Substitutions in a nanobody against a Pristionchus CUB domain-containing protein

The target, a CUB domain-containing protein from Pristionchus: MICRKLGANLASIHNFPENSFIRSLAVSKGAVNGVFLGATLSGKGNDFTWIDGTDWDYTNFFPGFPKAGFGGCVAMDTTTSAGQWMNIDCSTPLPVACVRDERVIVEPNATCNRDTWKEGQIITSPGFPFSASMTCDFFLKVDPGNTVEVEIILLEANTCCDYLLIYDGYLGGKVIANLTGDVNNEKYTTTTSNIMRVTWDPNGGVNVPGLMMTFRGV

The starting nanobody, numbered sequentially along its chain: QVQLQESGGGLVQPGGSLRLSCAASGSISKFVFMGWYRQDPGKGRELVALIFRGGLTNYAGSVKGRFTISRDNAKNTVYLEMSSLKPEDTAVYYCNALKEVRIHDYEEFWGQGTQVTVSS

A model of the two together, with the target as the first chain:
Amino acid sequence: MICRKLGANLASIHNFPENSFIRSLAVSKGAVNGVFLGATLSGKGNDFTWIDGTDWDYTNFFPGFPKAGFGGCVAMDTTTSAGQWMNIDCSTPLPVACVRDERVIVEPNATCNRDTWKEGQIITSPGFPFSASMTCDFFLKVDPGNTVEVEIILLEANTCCDYLLIYDGYLGGKVIANLTGDVNNEKYTTTTSNIMRVTWDPNGGVNVPGLMMTFRGV
Amino acid sequence: QVQLQESGGGLVQPGGSLRLSCAASGSISKFVFMGWYRQDPGKGRELVALIFRGGLTNYAGSVKGRFTISRDNAKNTVYLEMSSLKPEDTAVYYCNALKEVRIHDYEEFWGQGTQVTVSS
């Protein structure tokens, strides 16, 4: 197992925010077409299990997958933000997703108007990825003396109507960015403040995923 | 709205070769995958080969090493190069494509099929 030689494990995935995080990580490391996940064929036909022994409690396969006889390995498509899976021949020349650190994943029910988010925490808009109708402010705070770097892992918003505003500071801050449409793996940094305000305004939008992001002090 | 039209089927001797084409009436660059199924009379459709938007390909075990799928985005066409054909490859071959219209929301397209017959 190549990941274990590196002191890591092949990735398992248990909800859509984890799926999106693994996709973003894979893309950032050059896996622009696909990435192998830590799943293996159980030996009972077309049933898969996670190699790390965690429960098989979530799947994100393309419709009609897994396909019998089409491979004993699972790959994630990294070309779209949906990050859906296919079973594929294990000899296919794809990178593997190795995970050495446990990350805190916030289930897709973010609480608005908080400033208690921790650095490295994965943050989603309310209802992600199926509903994005609720306006939400996120206050991303790091240690004094540092500035805030946010990574927009995924934004999918209607260009007519939905927007994400990023501000330098808590109140009255300078606008750093005004985003809509599709944004993937883009970073924004405050210039003067250890607090960033991120405002998600779906303007009553429906059927859009919304926002997934993380942040750190720099 | 996208229509898929297969061509290139026909009668061929065992060991022969054929090239199937699937032409789309619109752009295929945003389809997440396209591919080929085949169907014997009275049976369900069997997946033969897929090509994903990023260029990844996948094949049924029975055709691996003999068939090659490819796509040409400029011509909005997917090809299946079939070689070393066997009588058991005889079937109606259908082009299939999947388009993601929103996250987790898909539209599926099928062609009307082209007959491949491998016989002396």
């Amino acid at each position: 197992m190549i990941c274990r030689k590196l002191g890591a494990n092949l990735a398992s995935i248990h909800n859509f925010p984890e799926n999106s995080f693994i996709r973003s990580l894979a893309v950032s490391k050059g896996a622009v077409n696909g990435v192998f996940l830590g799943a293996t064929l159980s030996g009972k036909g077309n049933d898969f299990t996670w190699i790390d022994g965690t429960d098989w409690d979530y799947t994100n396969f393309f419709p009609g997958f897994p396909k019998a006889g089409f491979g004993g390995c699972v790959a994630m498509d990294t070309t779209t933000s949906a990050g859906q899976w296919m079973n594929i021949d294990c000899s296919t020349p794809l990178p593997v997703a190795c995970v050495r650190d446990e990350r805190v994943i916030v289930e897709p029910n973010a609480t608005c108007n908080r400033d208690t988010w921790k650095e490295g925490q994965i943050i989603t808009s309310p209802g992600f990825p199926f509903s994005a109708s609720m306006t939400c402010d996120f206050f991303l705070k790091v240690d004094p003396g540092n500035t805030v770097e946010v990574e927009i892992i995924l934004l999918e918003a209607n260009t007519c109507c939905d927007y994400l505003l990023i501000y330098d500071g808590y109140l009255g801050g300078k606008v750093i960015a005004n985003l809509t449409g599709d944004v993937n793996n883009e970073k924004y940094t405050t210039t003067t403040s250890n607090i960033m305000r991120v405002t998600w305004d779906p303007n009553g939008g429906v059927n859009v995923p919304g926002l997934m992001m993380t942040f750190r002090g720099v | 709205q996208v229509q898929l039209q297969e061509s290139g089927g026909g009668l061929v001797q065992p060991g022969g070769s054929l090239r199937l084409s699937c032409a789309a009436s619109g752009s295929i660059s945003k389809f997440v995958f396209m591919g080929w199924y085949r169907q014997d009379p009275g049976k369900g459709r069997e997946l033969v080969a897929l090509i994903f938007r990023g260029g990844l390909t996948n094949y049924a075990g029975s055709v691996k090493g003999r068939f090659t799928i490819s796509r040409d985005n400029a011509k909005n066409t997917v090809y299946l190069e079939m070689s070393s054909l066997k009588p058991e490859d005889t079937a109606v071959y259908y082009c299939n494509a999947l388009k993601e219209v929103r996250i987790h929301d898909y539209e599926e397209f099928w062609g009307q099929g082209t007959q491949v017959t491998v016989s002396s």

All structures and binding outcomes described here were computed, not measured.

Trial 1. R53G, in the nanobody's CDR2, ranked worse than the starting design. The arginine had donated a hydrogen bond to the backbone of target T79, whereas glycine made no lasting contact. Losing that polar anchor was the likely cost, and the starting design remained the parent sequence.

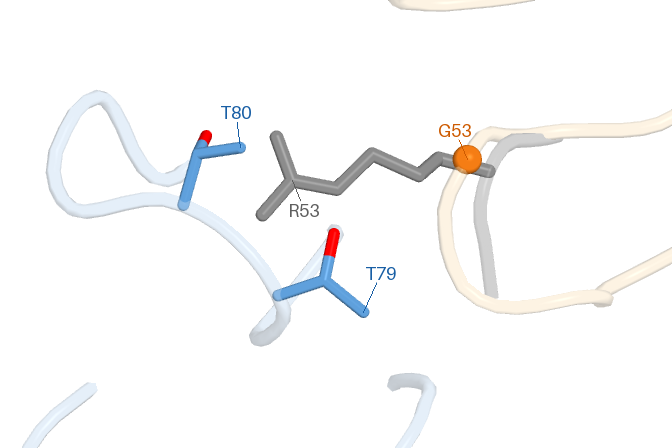
R53G near target T79 and T80, with the old side chain in gray, the new one in orange and target residues in blue. Dashes in these pictures mark polar contacts in a single prediction; a bond that most other predictions lack is treated as absent in the text.

Trial 2. V32T in CDR1, G54L in CDR2 and I103V in CDR3 together were expected to give a far weaker binder. In the parent sequence, V32 had rested against target F62, G54 had grazed target N33 and T79, and I103 had packed against target F16, A82 and P209. The variant could not be placed reliably on the target. Added polarity, crowding or a shortened hydrophobic side chain could each have contributed, and all three substitutions were dropped.

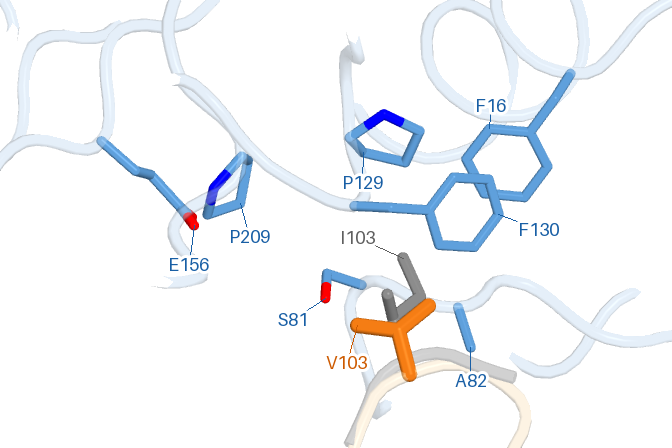
I103V with target F16, A82, P209 and their neighbours.

Trial 3. N58Q, in CDR2, was superior by the score and became the parent sequence. Asparagine had hydrogen-bonded to the backbone of target F70 and N87 while lying against F70 and I88. The longer glutamine kept that packing and the N87 bond, but gave up the F70 bond. That bond therefore seemed dispensable, although the contacts did not explain the gain.

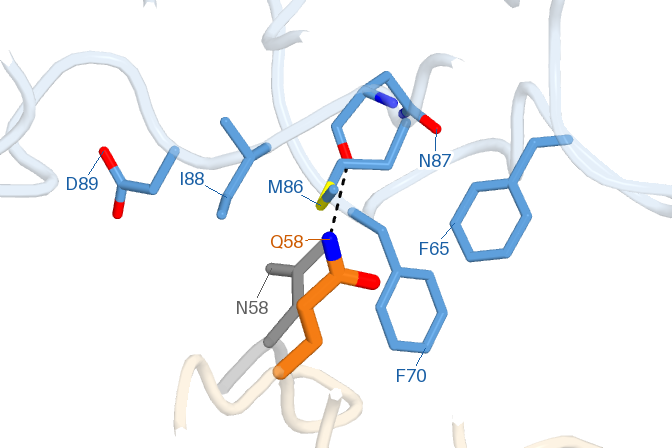
N58Q with target F70, N87 and I88.

Trial 4. R53K and L56N in CDR2, combined with R102L in CDR3, ranked far worse. R53 had lain against target T79 and T80, L56 had covered target M86 and L94, and R102 had only brushed target E156 and N207. No dependable binding arrangement emerged for the variant. A polar asparagine facing two hydrophobic side chains was a plausible problem, but it was not tested alone. The parent sequence was kept.

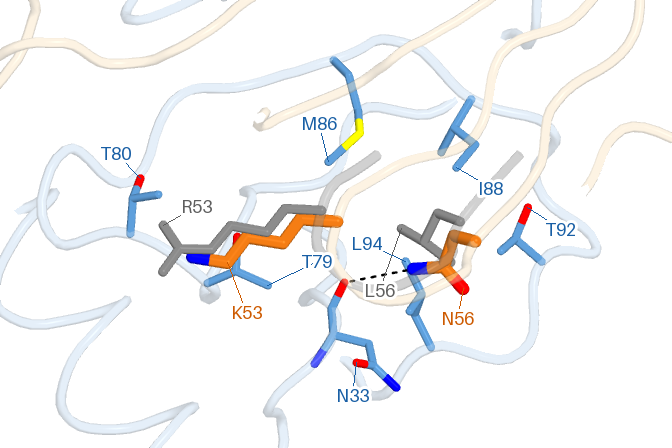
L56N and R53K with target T79, T80, M86 and L94.

Trial 5. With L50D in CDR2 and L98G and Y106F in CDR3, the nanobody was far inferior by the score. L50 had contacted target F65, L98 had contacted target P63, and Y106 had packed against P63 and Q84 while hydrogen-bonding to Q84. The variant's position on the target was uncertain. It put a charge beside an aromatic ring, removed a hydrophobic side chain and deleted a hydroxyl all at once, so the blame could not be divided. None was carried forward.

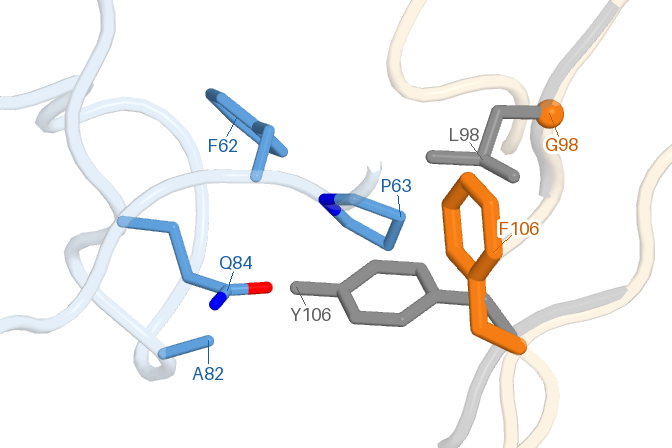
Y106F and L98G near target P63 and Q84, with the variant laid onto the earlier design's pose.

Trial 6. R102H, in CDR3, was expected to be a weaker binder and was set aside. Arginine had made only glancing contact with target E156 and N207, and histidine made no steady contact at all. The neighbouring nanobody residue I103 also lost its packing against E156. A long, positive side chain may have suited this acidic neighbour, but such light contacts were a thin explanation.

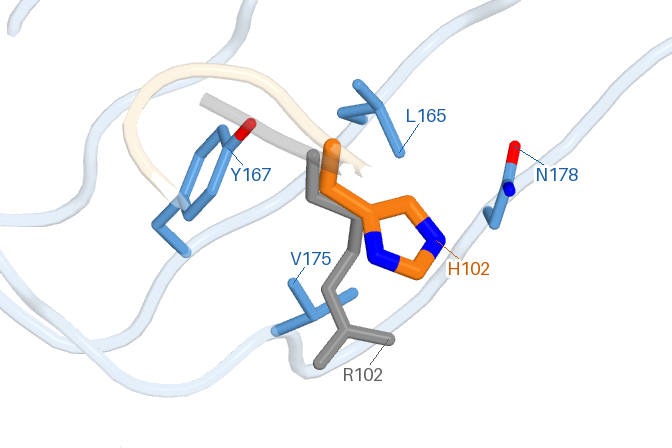
R102H with target L165, Y167, V175 and N178, the old binder laid onto the new pose.

Trial 7. F52L and Q58N in CDR2, together with H104G in CDR3, ranked better, and this variant became the parent sequence. L52 kept the phenylalanine's contacts with target F62 and M86, and exchanged F65 for D77. The restored N58 regained its bond to the backbone of target F70 and also touched M86. H104 had packed against target F16 and Q84 and hydrogen-bonded to target N60, while glycine merely skimmed A82 and Q84.

Elsewhere, nanobody V32, L47 and L50 gained contacts with target T80, F65 and M86, respectively. Smaller side chains may have let the surfaces settle together, though no single substitution could be credited.

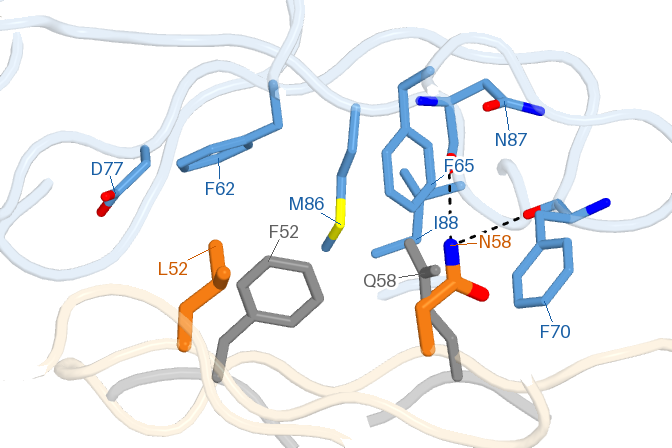
Q58N and F52L with target F62, F70, D77, M86 and N87.

Trial 8. Y59F, in CDR2, ranked about the same, so the parent sequence stood. Both rings sat at the very edge of contact with target G69 and F70, which suggested that the tyrosine hydroxyl contributed little there.

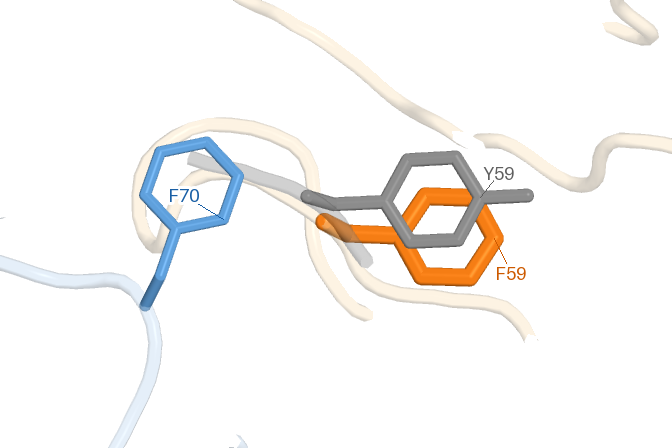
Y59F beside target F70.

Trial 9. L52D, in CDR2, was expected to be a far weaker binder and was discarded. Leucine had fitted against target F62, D77 and M86, but with aspartate no convincing complex was predicted. The new carboxylate would have faced two nonpolar side chains and another negative charge, so the cost of shedding water and repulsion from D77 were both likely causes.

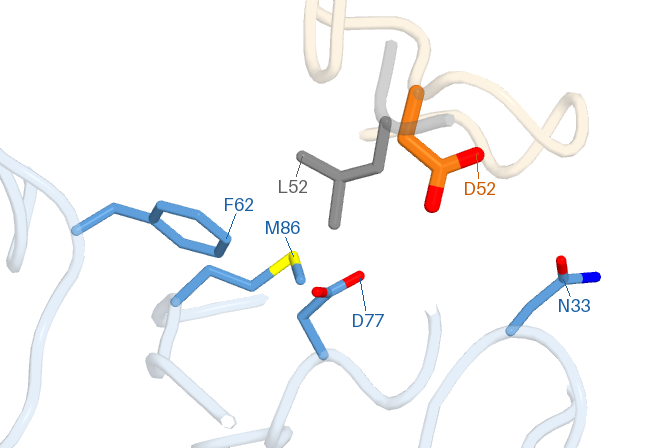
L52D with target F62, D77 and M86.

Trial 10. I103L, in CDR3, was essentially level by the score and was not adopted. Leucine preserved the isoleucine's contacts with target F16, S81, A82 and P209, and added P129. This largely nonpolar pocket apparently accepted either shape, with no evident reward for the extra contact.

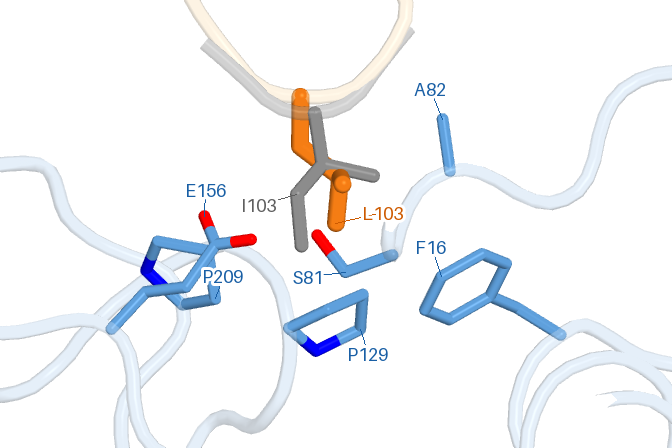
I103L with target F16, S81, A82, P129 and P209.

Trial 11. F33Y, in CDR1, left the ranking about where it was. The ring's partner changed from target F65 to target F62. Nanobody G61 gained a backbone-to-backbone hydrogen bond with target G69, while N58 lost its bond to the backbone of target F70. These exchanges may have cancelled out, and the parent sequence was retained.

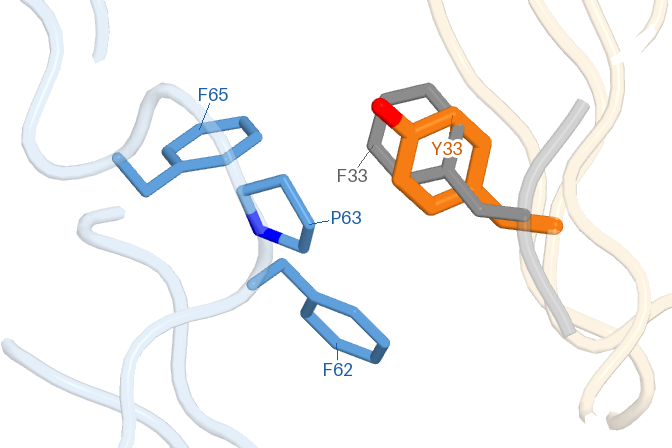
F33Y with target F62, P63 and F65.

Trial 12. N58I, in CDR2, proved far inferior by the score and was rejected. Isoleucine still packed against target F70, M86 and I88, and even reached F65, but its side chain could not hydrogen-bond to the backbone of F70 or N87. Nanobody V32, L47 and L50 also lost the contacts gained in trial 7. Since both asparagine and glutamine had bonded to N87, an amide seemed to hold this region in place in a way that extra hydrophobic contact could not.

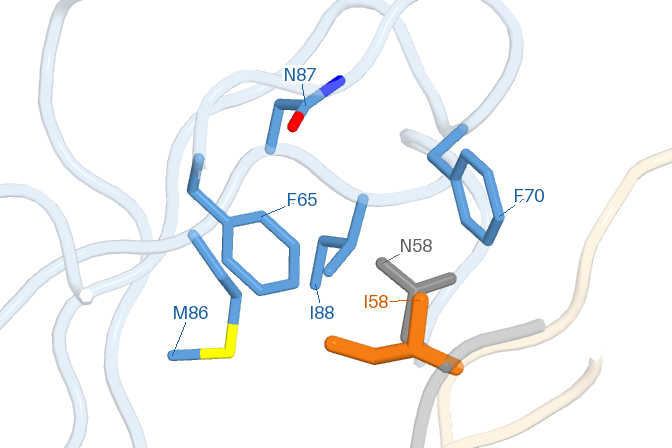
N58I with target F65, F70, M86, N87 and I88.

Trial 13. I103R, in CDR3, ranked far worse, leaving the parent sequence unchanged. Arginine still touched target F16 and A82, but lost the isoleucine's contacts with S81 and P209. A pocket that had tolerated leucine was probably a poor home for a long, charged side chain.

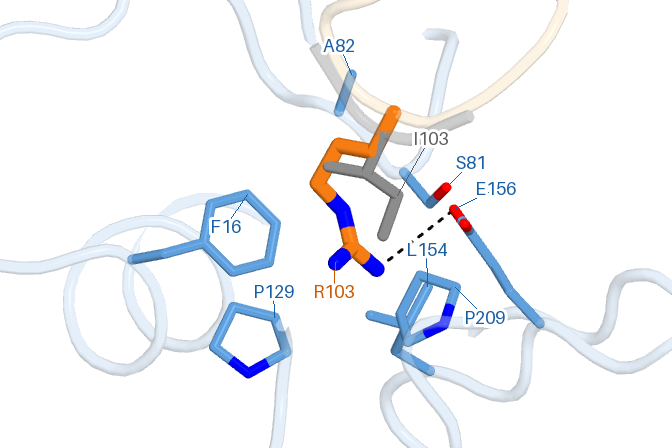
I103R with target F16, S81, A82 and P209.

Trial 14. Y106F, this time alone, was expected to be a weaker binder and was not kept. This CDR3 tyrosine had packed against target F62, P63 and Q84 and hydrogen-bonded to Q84. Phenylalanine retained only the packing against Q84. Unlike the hydroxyl at position 59, this one had a partner, and it may also have held the ring against F62 and P63.

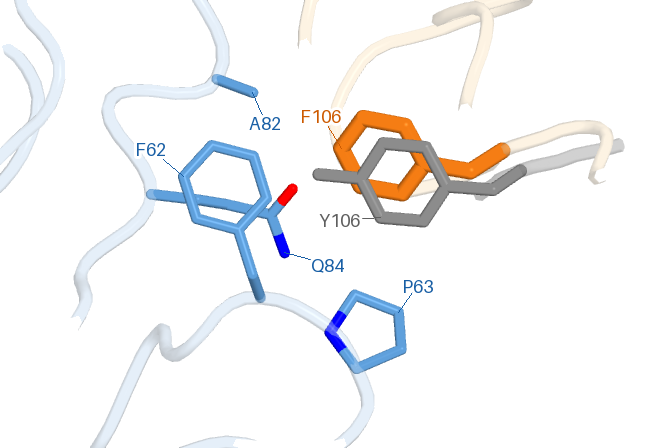
Y106F with target F62, P63 and Q84.

Trial 15. F33R, in CDR1, was superior by the score and became the parent sequence. Phenylalanine had leaned on target F65, whereas arginine hydrogen-bonded to the backbone of target P63. Nanobody G61 gained a backbone bond with target G69, and nanobody K64 packed against target D89. Meanwhile, N58 lost its bond to target F70, and I103 its contact with target S81. The G61 and N58 changes had also accompanied F33Y without benefit, so the arginine's bond to a backbone carbonyl was a likelier source of the gain.

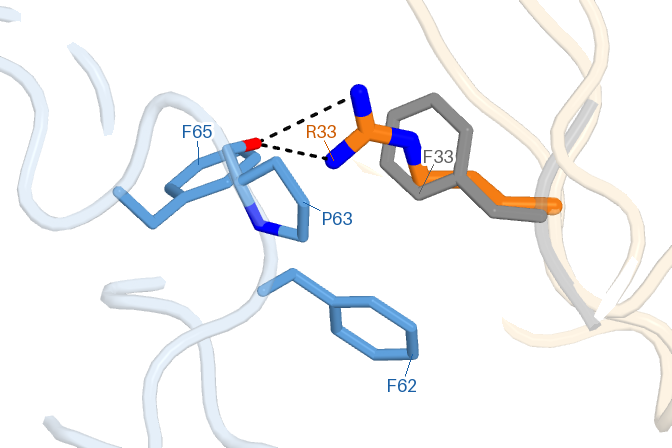
F33R with target F62, P63 and F65.

Trial 16. L50F and R53L in CDR2, with I103L in CDR3, ranked worse and were dropped. F50 kept the contacts with target F65 and M86, and L103 added target S81, but L53 lost the bond to the backbone of target T79. N58 regained its bond to target F70 but left M86, and the G61 and K64 contacts gained in trial 15 disappeared. I103L alone had been neutral and R53G had hurt, which pointed toward position 53, although the bulkier F50 could not be excluded.

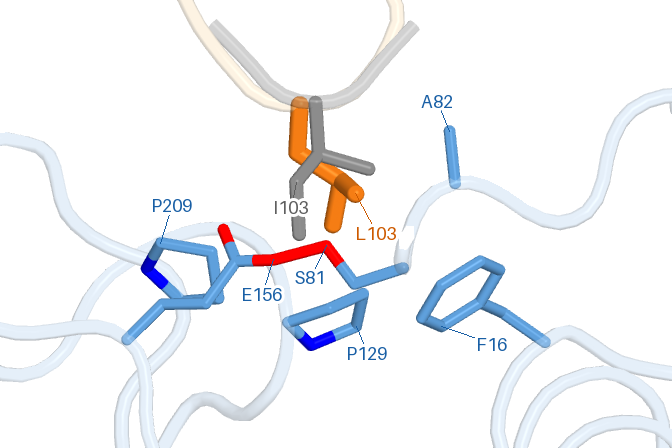
I103L with target F16, S81, A82 and P209.

The best design came from trial 15. It carried F33R, F52L and H104G, ranked far better than the start, and had a confidently predicted interface.

Its sequence: QVQLQESGGGLVQPGGSLRLSCAASGSISKFVRMGWYRQDPGKGRELVALILRGGLTNYAGSVKGRFTISRDNAKNTVYLEMSSLKPEDTAVYYCNALKEVRIGDYEEFWGQGTQVTVSS

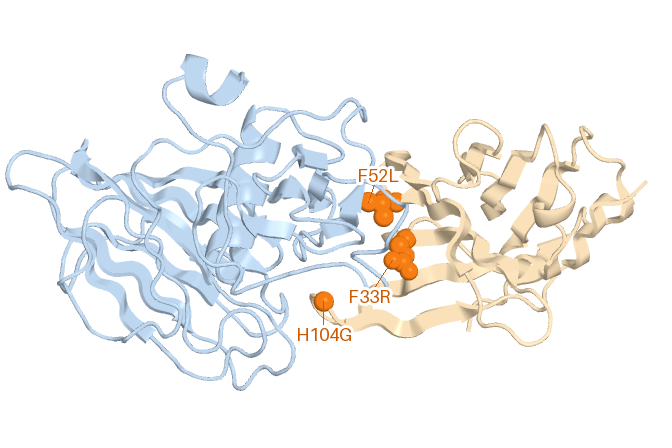
The final complex, with the target in pale blue, the nanobody in pale orange and side chains that differ from the start as orange spheres.

For this target, the predictions favored nonpolar packing held in place by specific hydrogen bonds. Nanobody L47, L50, L52 and L56 covered the surface formed by target F62, F65, F70, M86, I88 and L94. Position 103 did equally well with isoleucine or leucine against target F16, A82 and P209. The favored polar residues were an amide at 58 for the backbone of target N87, arginines at 33 and 53 for the backbone of target P63 and T79, and tyrosine at 106 for target Q84. Arginine was also preferred to histidine at 102, for less clear reasons, and glycine at 104 was supported only in combination.

The predictions argued against aspartate at 52, arginine at 103, and replacing the hydrogen-bonding groups at 53, 58 or 106 with side chains unable to make those bonds.